Mutating an antibody Fv against an AsnC family regulator

The target is an AsnC family transcriptional regulator from Paracoccaceae: MHCVFVQFRCTPGKTYEVARAIYDREIVSELFSTSGDWDLIAKVYIPADEDVGHYLSENLFGVPDIVRTLTTMTFKAF

The starting antibody Fv is: VH: EVKLQESGPGLVAPSQSLSITCTVSGFSVSSRGVNWVRQPPGKGLEWLGMILPFGDAVYNSALKSRLSISKDNSKSQVFLKMNSLQTDDTARYYCARRNNGGTSTLTIYWGQGTSVTVSS VL: DIELTQSPASLAVSLGQRATISCRASKSSDDILLGENFWYQQKPGQPPKLLIYLDSKRASGVPDRFWGSGSGTDFTLNIHPVEEEDAATYYCQHRWLLIRTFGAGTKLEIK

Modelled complex:
Amino acid sequence: MHCVFVQFRCTPGKTYEVARAIYDREIVSELFSTSGDWDLIAKVYIPADEDVGHYLSENLFGVPDIVRTLTTMTFKAF
Amino acid sequence: EVKLQESGPGLVAPSQSLSITCTVSGFSVSSRGVNWVRQPPGKGLEWLGMILPFGDAVYNSALKSRLSISKDNSKSQVFLKMNSLQTDDTARYYCARRNNGGTSTLTIYWGQGTSVTVSS
Amino acid sequence: DIELTQSPASLAVSLGQRATISCRASKSSDDILLGENFWYQQKPGQPPKLLIYLDSKRASGVPDRFWGSGSGTDFTLNIHPVEEEDAATYYCQHRWLLIRTFGAGTKLEIK
């Protein structure tokens, strides 16, 4: 499994609707609202044989009212 | 065609363990969560838990100490184990999952359920 | 986990009239922010069928005579006009994060 963090910028006023739709996808167990330039951060595990960009696009980025995302790859958990 | 099918022991003695297998076809068990739901005869639905694509499980808090949900991606199978059975664990046990994709309306696919009787 | 109180336990409605089924979750308004409400129909010998998700959105193939209203801790299912095939048991469900809870069910009969 690849572990990545995805930050989301949402349409103004839609952050909680986006968060609920993300949970509906049943691929994210940890999701937080954040301050600053981003509205949400999710921890996502991706199957090792999947392309990260393709997996996220098919399973997560189709949620309405996501304006932009930033995916941070990880190397090691401590 | 998405299909889910439960298989279980039918009859189990009290204090023993229940093991039920959900066999899935038409989708990958690594793409979405699989939920377990039970229904005692003539009674309502009770959510038991789910397994996420990466193998972590979440459980109904009232049953968590007795439940274990796991999967084998290579066999397209999800497993429910419940320990310390009581007669009130008698129920029809279902597995279920949602459709893929984000642009279509939500659909939930259910297995037919498997009947489990806990009787001395 | 959230307790869910569904009422009434049974309901008898004439053809063409409105049926209203209510559900109340035990959690505060904070659960409204990430909670989602669902409605299911179940006929004898069948698994449940999803009717409503995201509080008010109809699932695939569900006629527009079914609609959900309310959100958060108080929500309803409405059926209007009631038809003969609507005789069934109806369940609400609330999801908080990934945890789900069903209501006790409402048996709808056609008089």

Antibody residues carry H: for the heavy chain or L: for the light, and are numbered sequentially along each chain. Target residues have no prefix. The site runs from a helix bearing Y16, R20, Y23, D24 and R25, through the loop E26, I27 and V28, to strand residues S29 and Y45, with P47, Y55 and N59 nearby.

All structures and binding effects here are predicted by computation, and none is measured. Each design is made from the best so far, called the reference, and compared with it.

1. What do H:G33->L and L:L33->M do to the starting design? They give a predicted loss and are dropped. In the reference, H:G33 in CDR-H1 grazes E26, and L:L33 in CDR-L1 rests against Y16. The mutant cannot be placed reliably, so crowding of E26 by the new leucine is only a possibility.

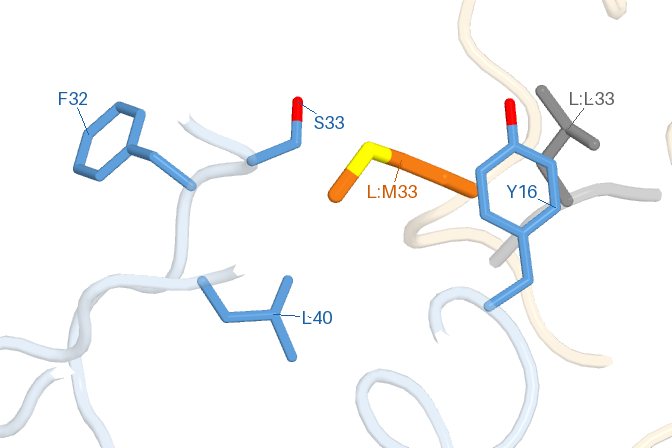
L:L33->M is shown near Y16 and F32, with the old side chain gray, the new one orange and target residues blue. Only one of the repeated predictions is pictured each time, with dashes for its possible hydrogen bonds; some don't hold up in repeat predictions, and the text doesn't count them.

2. How do L:L34->Y and L:G35->S fare in CDR-L1? The design is inferior by the score, and the reference stays. L:L34 originally brushes Y16, A19 and R20, while the L:G35 backbone hydrogen bonds to R20. Tyrosine may fit poorly against this helix, but there is no dependable model of the new complex to show it.

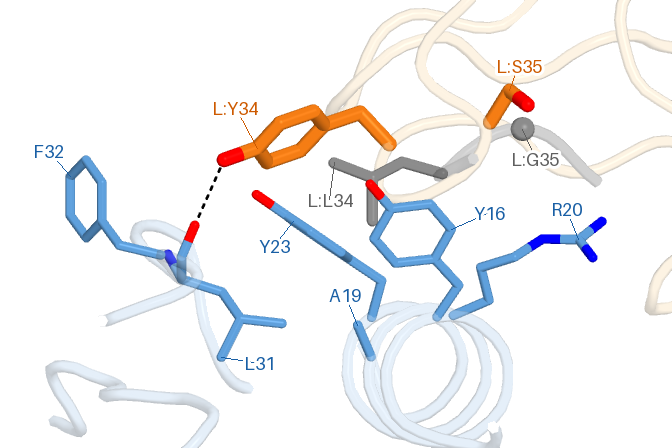
L:L34->Y and L:G35->S are shown near Y16, A19, R20 and Y23.

3. What follows from H:P53->Y in CDR-H2 with L:L98->V in CDR-L3? Predicted binding is about the same, and neither is kept. The tyrosine retains proline's contact with I27, reaches M1 and Y45, and hydrogen bonds to the backbones of I27 and Y45. The shorter valine gives up Y23 and S29, and H:R32 stops packing against N59, so the changes may cancel.

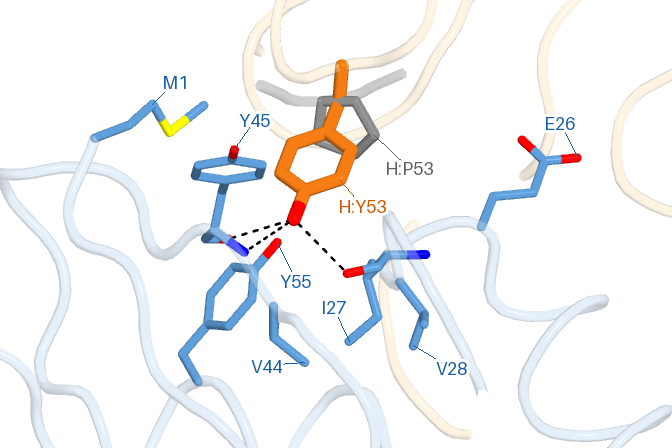
H:P53->Y is shown with M1, I27 and Y45.

4. Do H:S30->Y in CDR-H1 and H:M50->K in CDR-H2 make a difference? They leave the score roughly level, so the reference stands. Where serine skims P47, tyrosine lies against M1 and P47, and its backbone hydrogen bonds to Y55. Lysine replaces methionine's packing against E26 with a salt bridge, and H:D56 gains a hydrogen bond to S29. These contacts do not explain the lack of a gain.

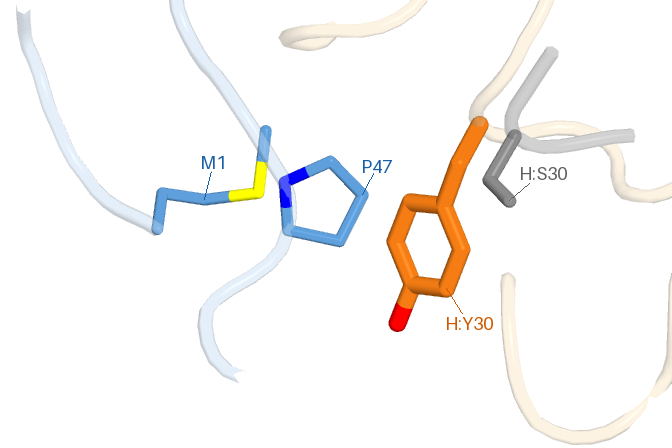
H:S30->Y is shown beside M1 and P47.

5. What happens with H:R32->I and H:G33->T in CDR-H1? The design is predicted to bind more weakly and is set aside. H:R32 hydrogen bonds to N59 and the R25 backbone, and lies against I27 and N59. An isoleucine side chain cannot make those bonds, and threonine may crowd E26. Both reasons are inferences, since the mutant's placement is uncertain.

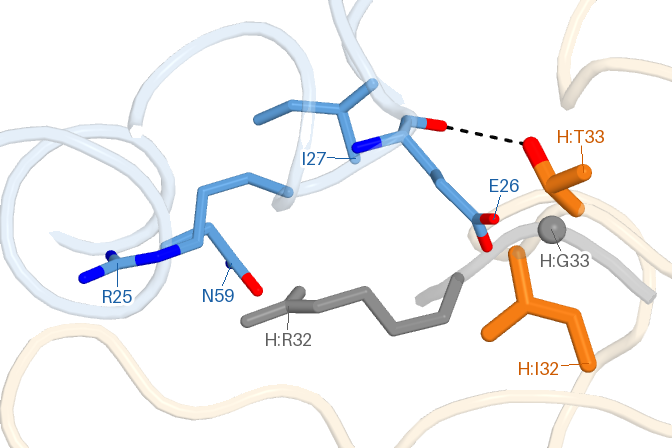
H:R32->I and H:G33->T are shown with R25, E26, I27 and N59.

6. How does L:L34->E with L:L98->W compare? It roughly ties by the score and is not carried forward. Glutamate stays peripheral, like the leucine before it, just reaching R20. Tryptophan keeps Y23 and trades S29 for E26. Heavy-chain contacts around E26 and I27 reshuffle, with no apparent net benefit.

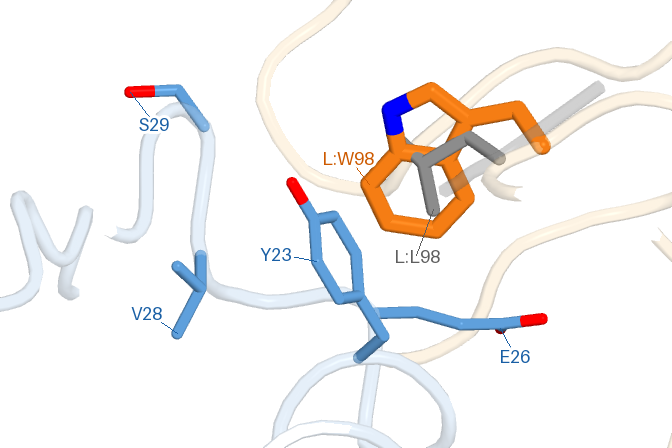
L:L98->W is shown with Y23, E26, V28 and S29.

7. What comes of H:N100->Y in CDR-H3 and L:L97->E in CDR-L3? The pair brings a predicted gain and becomes the reference. Asparagine has no lasting target contact, whereas tyrosine lies against D24 and R25 and hydrogen bonds to D24. L:E97 meets Y23 as leucine did, and a close approach between the positive H:R98 and R25 disappears. The tyrosine's reach and polar tip plausibly help, though its share is not isolated.

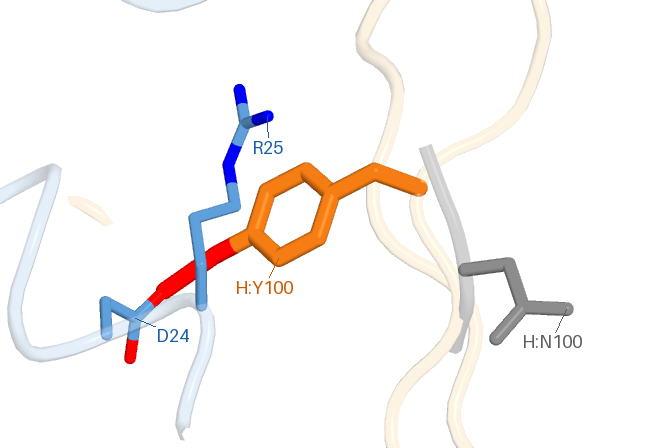
H:N100->Y is shown beside D24 and R25.

8. What is the effect of H:Y100->G and H:S104->G in CDR-H3? It is a predicted loss, and both are discarded. H:G100 loses the ring's packing and the hydrogen bond to D24, while H:S104 had only a faint contact with G62 to give up. A salt bridge from L:R100 to D24 also goes. This suggests the ring matters, although two glycines may also loosen the loop.

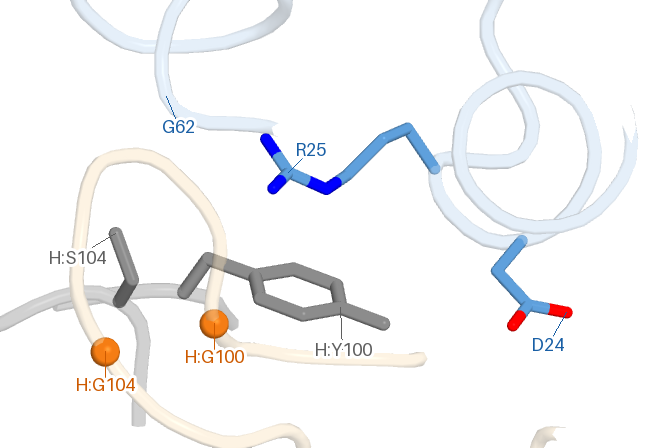
H:Y100->G and H:S104->G are shown with D24, R25 and G62.

9. Where do H:Y100->W and L:L98->V lead? Predicted binding hardly changes, and the reference remains. Tryptophan covers D24 and R25 without tyrosine's hydrogen bond, while valine keeps Y23 but loses E26 and S29. Aromatic packing at H:100 may therefore matter more than the hydroxyl.

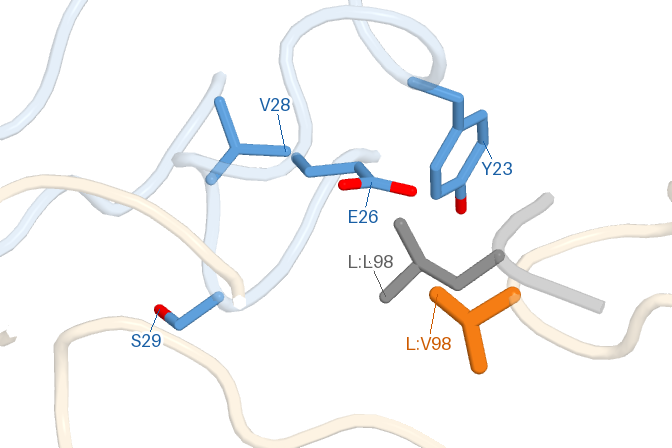
L:L98->V is shown with Y23, E26, V28 and S29.

10. What about L:L98->N and L:R100->K in CDR-L3? The design is about even by the score and is not adopted. Asparagine exchanges leucine's packing for a hydrogen bond to the V28 backbone. Lysine keeps arginine's salt bridge with E26 but not the one with D24, suggesting that either positive side chain can serve here.

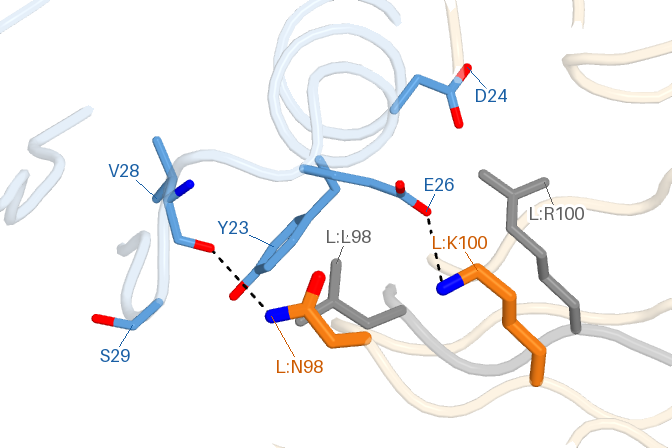
L:L98->N and L:R100->K are shown with Y23, D24, E26 and V28.

11. How does the Fv respond to H:F54->W in CDR-H2 and L:G35->S? It is predicted to bind more tightly, and both enter the reference. Phenylalanine packs against Y45 alone, while the larger tryptophan spans I27, V28, S29 and Y45, a likely source of the gain. L:S35 preserves the backbone hydrogen bond to R20, and its neighbours L:L33 and L:E36 settle against R20 and D24, respectively. Its presence here hints that L:Y34 was the difficulty in design 2.

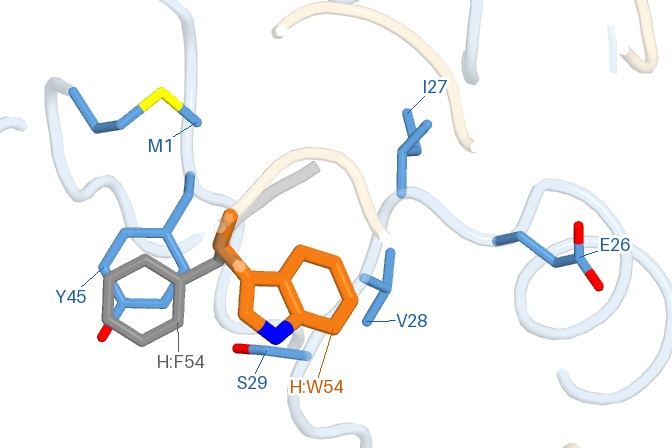
H:F54->W is shown with I27, V28, S29 and Y45.

12. What do H:G33->A in CDR-H1 and H:R98->K in CDR-H3 change? The design is superior by the score and becomes the reference. Alanine sets a methyl group against E26, where glycine has no consistent contact. Lysine reproduces arginine's interactions, including salt bridges with D24 and E26. A small addition at H:33 may fit where leucine and threonine do not, but each was tested alongside another mutation.

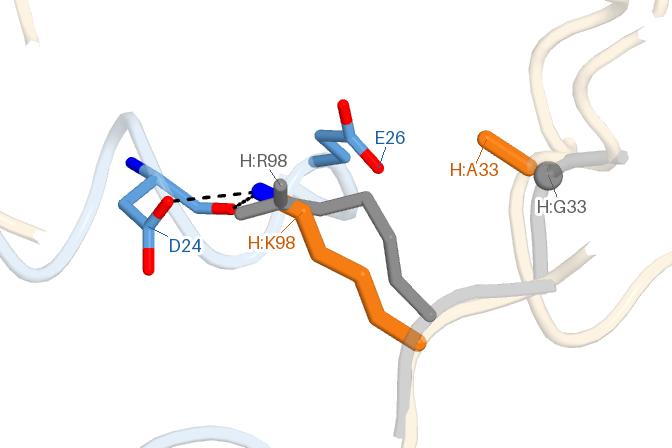
H:G33->A and H:R98->K are shown with D24 and E26.

13. Do H:S31->R in CDR-H1 and H:L52->Y in CDR-H2 shift the prediction? It stays about the same, so neither is retained. Arginine loses serine's backbone hydrogen bond to Y55 and only skims P47, E50 and Y55. Tyrosine turns leucine's glancing contact with E26 into packing, which may compensate.

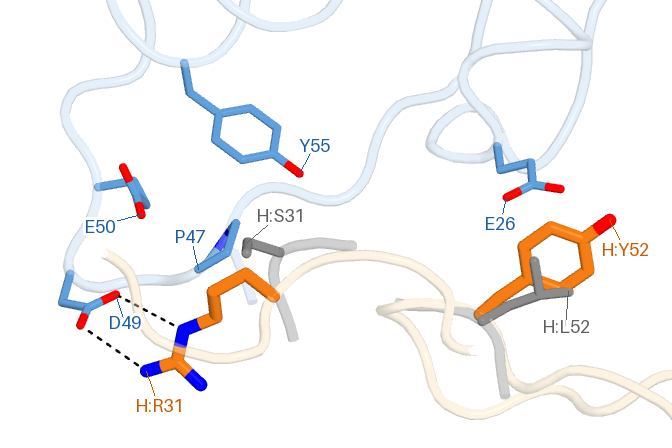
H:S31->R and H:L52->Y are shown with E26, P47, E50 and Y55.

14. What results from H:L52->D with L:E97->M? The predicted loss is large, and the pair is rejected. In the reference, these positions only lightly touch E26 and Y23, respectively, and the mutant yields no trustworthy arrangement. Repulsion between aspartate and E26 is a reasonable guess, since uncharged leucine and tyrosine are both tolerated at H:52.

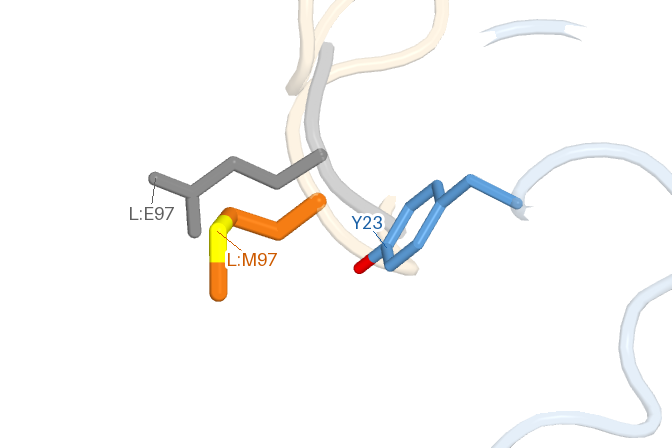
L:E97->M is shown beside Y23.

15. How do L:E36->S in CDR-L1 and L:L98->Y perform? They produce a predicted gain and are carried forward. Serine removes a negative charge near D24 and merely brushes R20. Tyrosine keeps leucine's contact with Y23, adds E26 and hydrogen bonds to the V28 backbone, combining what tryptophan and asparagine offered separately. H:N35 and H:M50 engage E26 and L:F38 meets D24, though L:D55 loses its salt bridge with R20. Either mutation, or both, could be responsible.

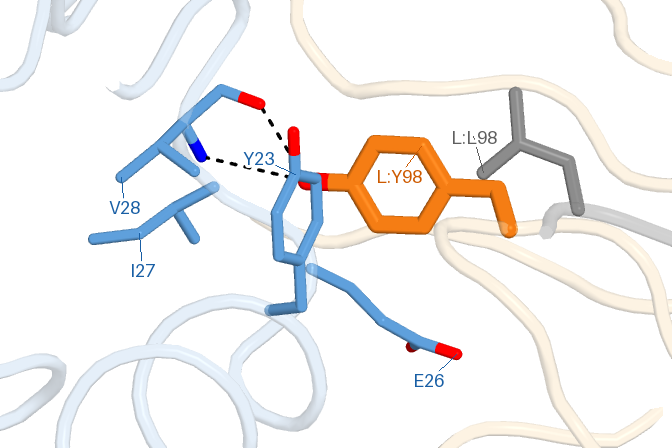
L:L98->Y is shown with Y23, E26, I27 and V28.

16. What happens with H:S31->F and L:S36->N? The design is inferior by the score, so the reference holds. Phenylalanine keeps the backbone hydrogen bond to Y55 and adds packing against P47, E50 and Y55, while asparagine only grazes R20 and D24. Elsewhere, H:N35 loses its hydrogen bond to E26 and L:R95 its packing against Y23, which may outweigh the added surface.

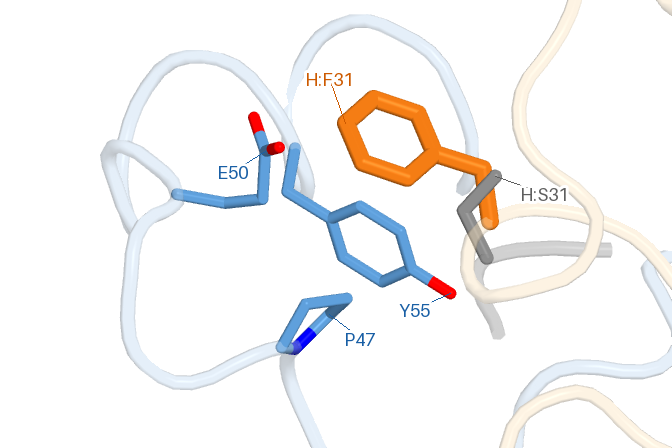
H:S31->F is shown with P47, E50 and Y55.

Design 15 is the best overall, far superior to the start by the score and with a confidently predicted interface. It carries H:G33->A, H:F54->W, H:R98->K, H:N100->Y, L:G35->S, L:E36->S, L:L97->E and L:L98->Y.

Its sequence is: VH: EVKLQESGPGLVAPSQSLSITCTVSGFSVSSRAVNWVRQPPGKGLEWLGMILPWGDAVYNSALKSRLSISKDNSKSQVFLKMNSLQTDDTARYYCARKNYGGTSTLTIYWGQGTSVTVSS VL: DIELTQSPASLAVSLGQRATISCRASKSSDDILLSSNFWYQQKPGQPPKLLIYLDSKRASGVPDRFWGSGSGTDFTLNIHPVEEEDAATYYCQHRWEYIRTFGAGTKLEIK

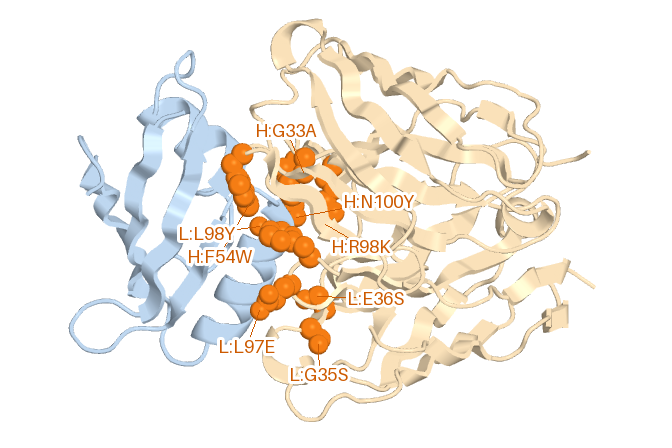
The whole final complex is shown with the target pale blue, the binder pale orange and side chains that differ from the start as orange spheres.

For this target, the predictions favor positive side chains around the acidic D24 and E26, supplied by H:K98, L:R95 and L:R100. They also favor aromatics around that charged centre: a broad ring at H:54 across I27, V28, S29 and Y45, a ring at H:100 by D24 and R25, and a tyrosine at L:98 that both packs against Y23 and bonds to the V28 backbone. A small alanine at H:33 suits E26, and hydrogen bonds from H:N35 to E26, H:R32 to N59 and the H:S31 backbone to Y55 support the interface.

The predictions argue against negative charge at H:52 or L:36, near the target's acids, against leucine or threonine at H:33, and against giving up H:R32 or the ring at H:100. Extra bulk at H:30, H:31 or H:53 brings no predicted gain in these designs. Because the mutations come in pairs, each of these preferences remains an inference.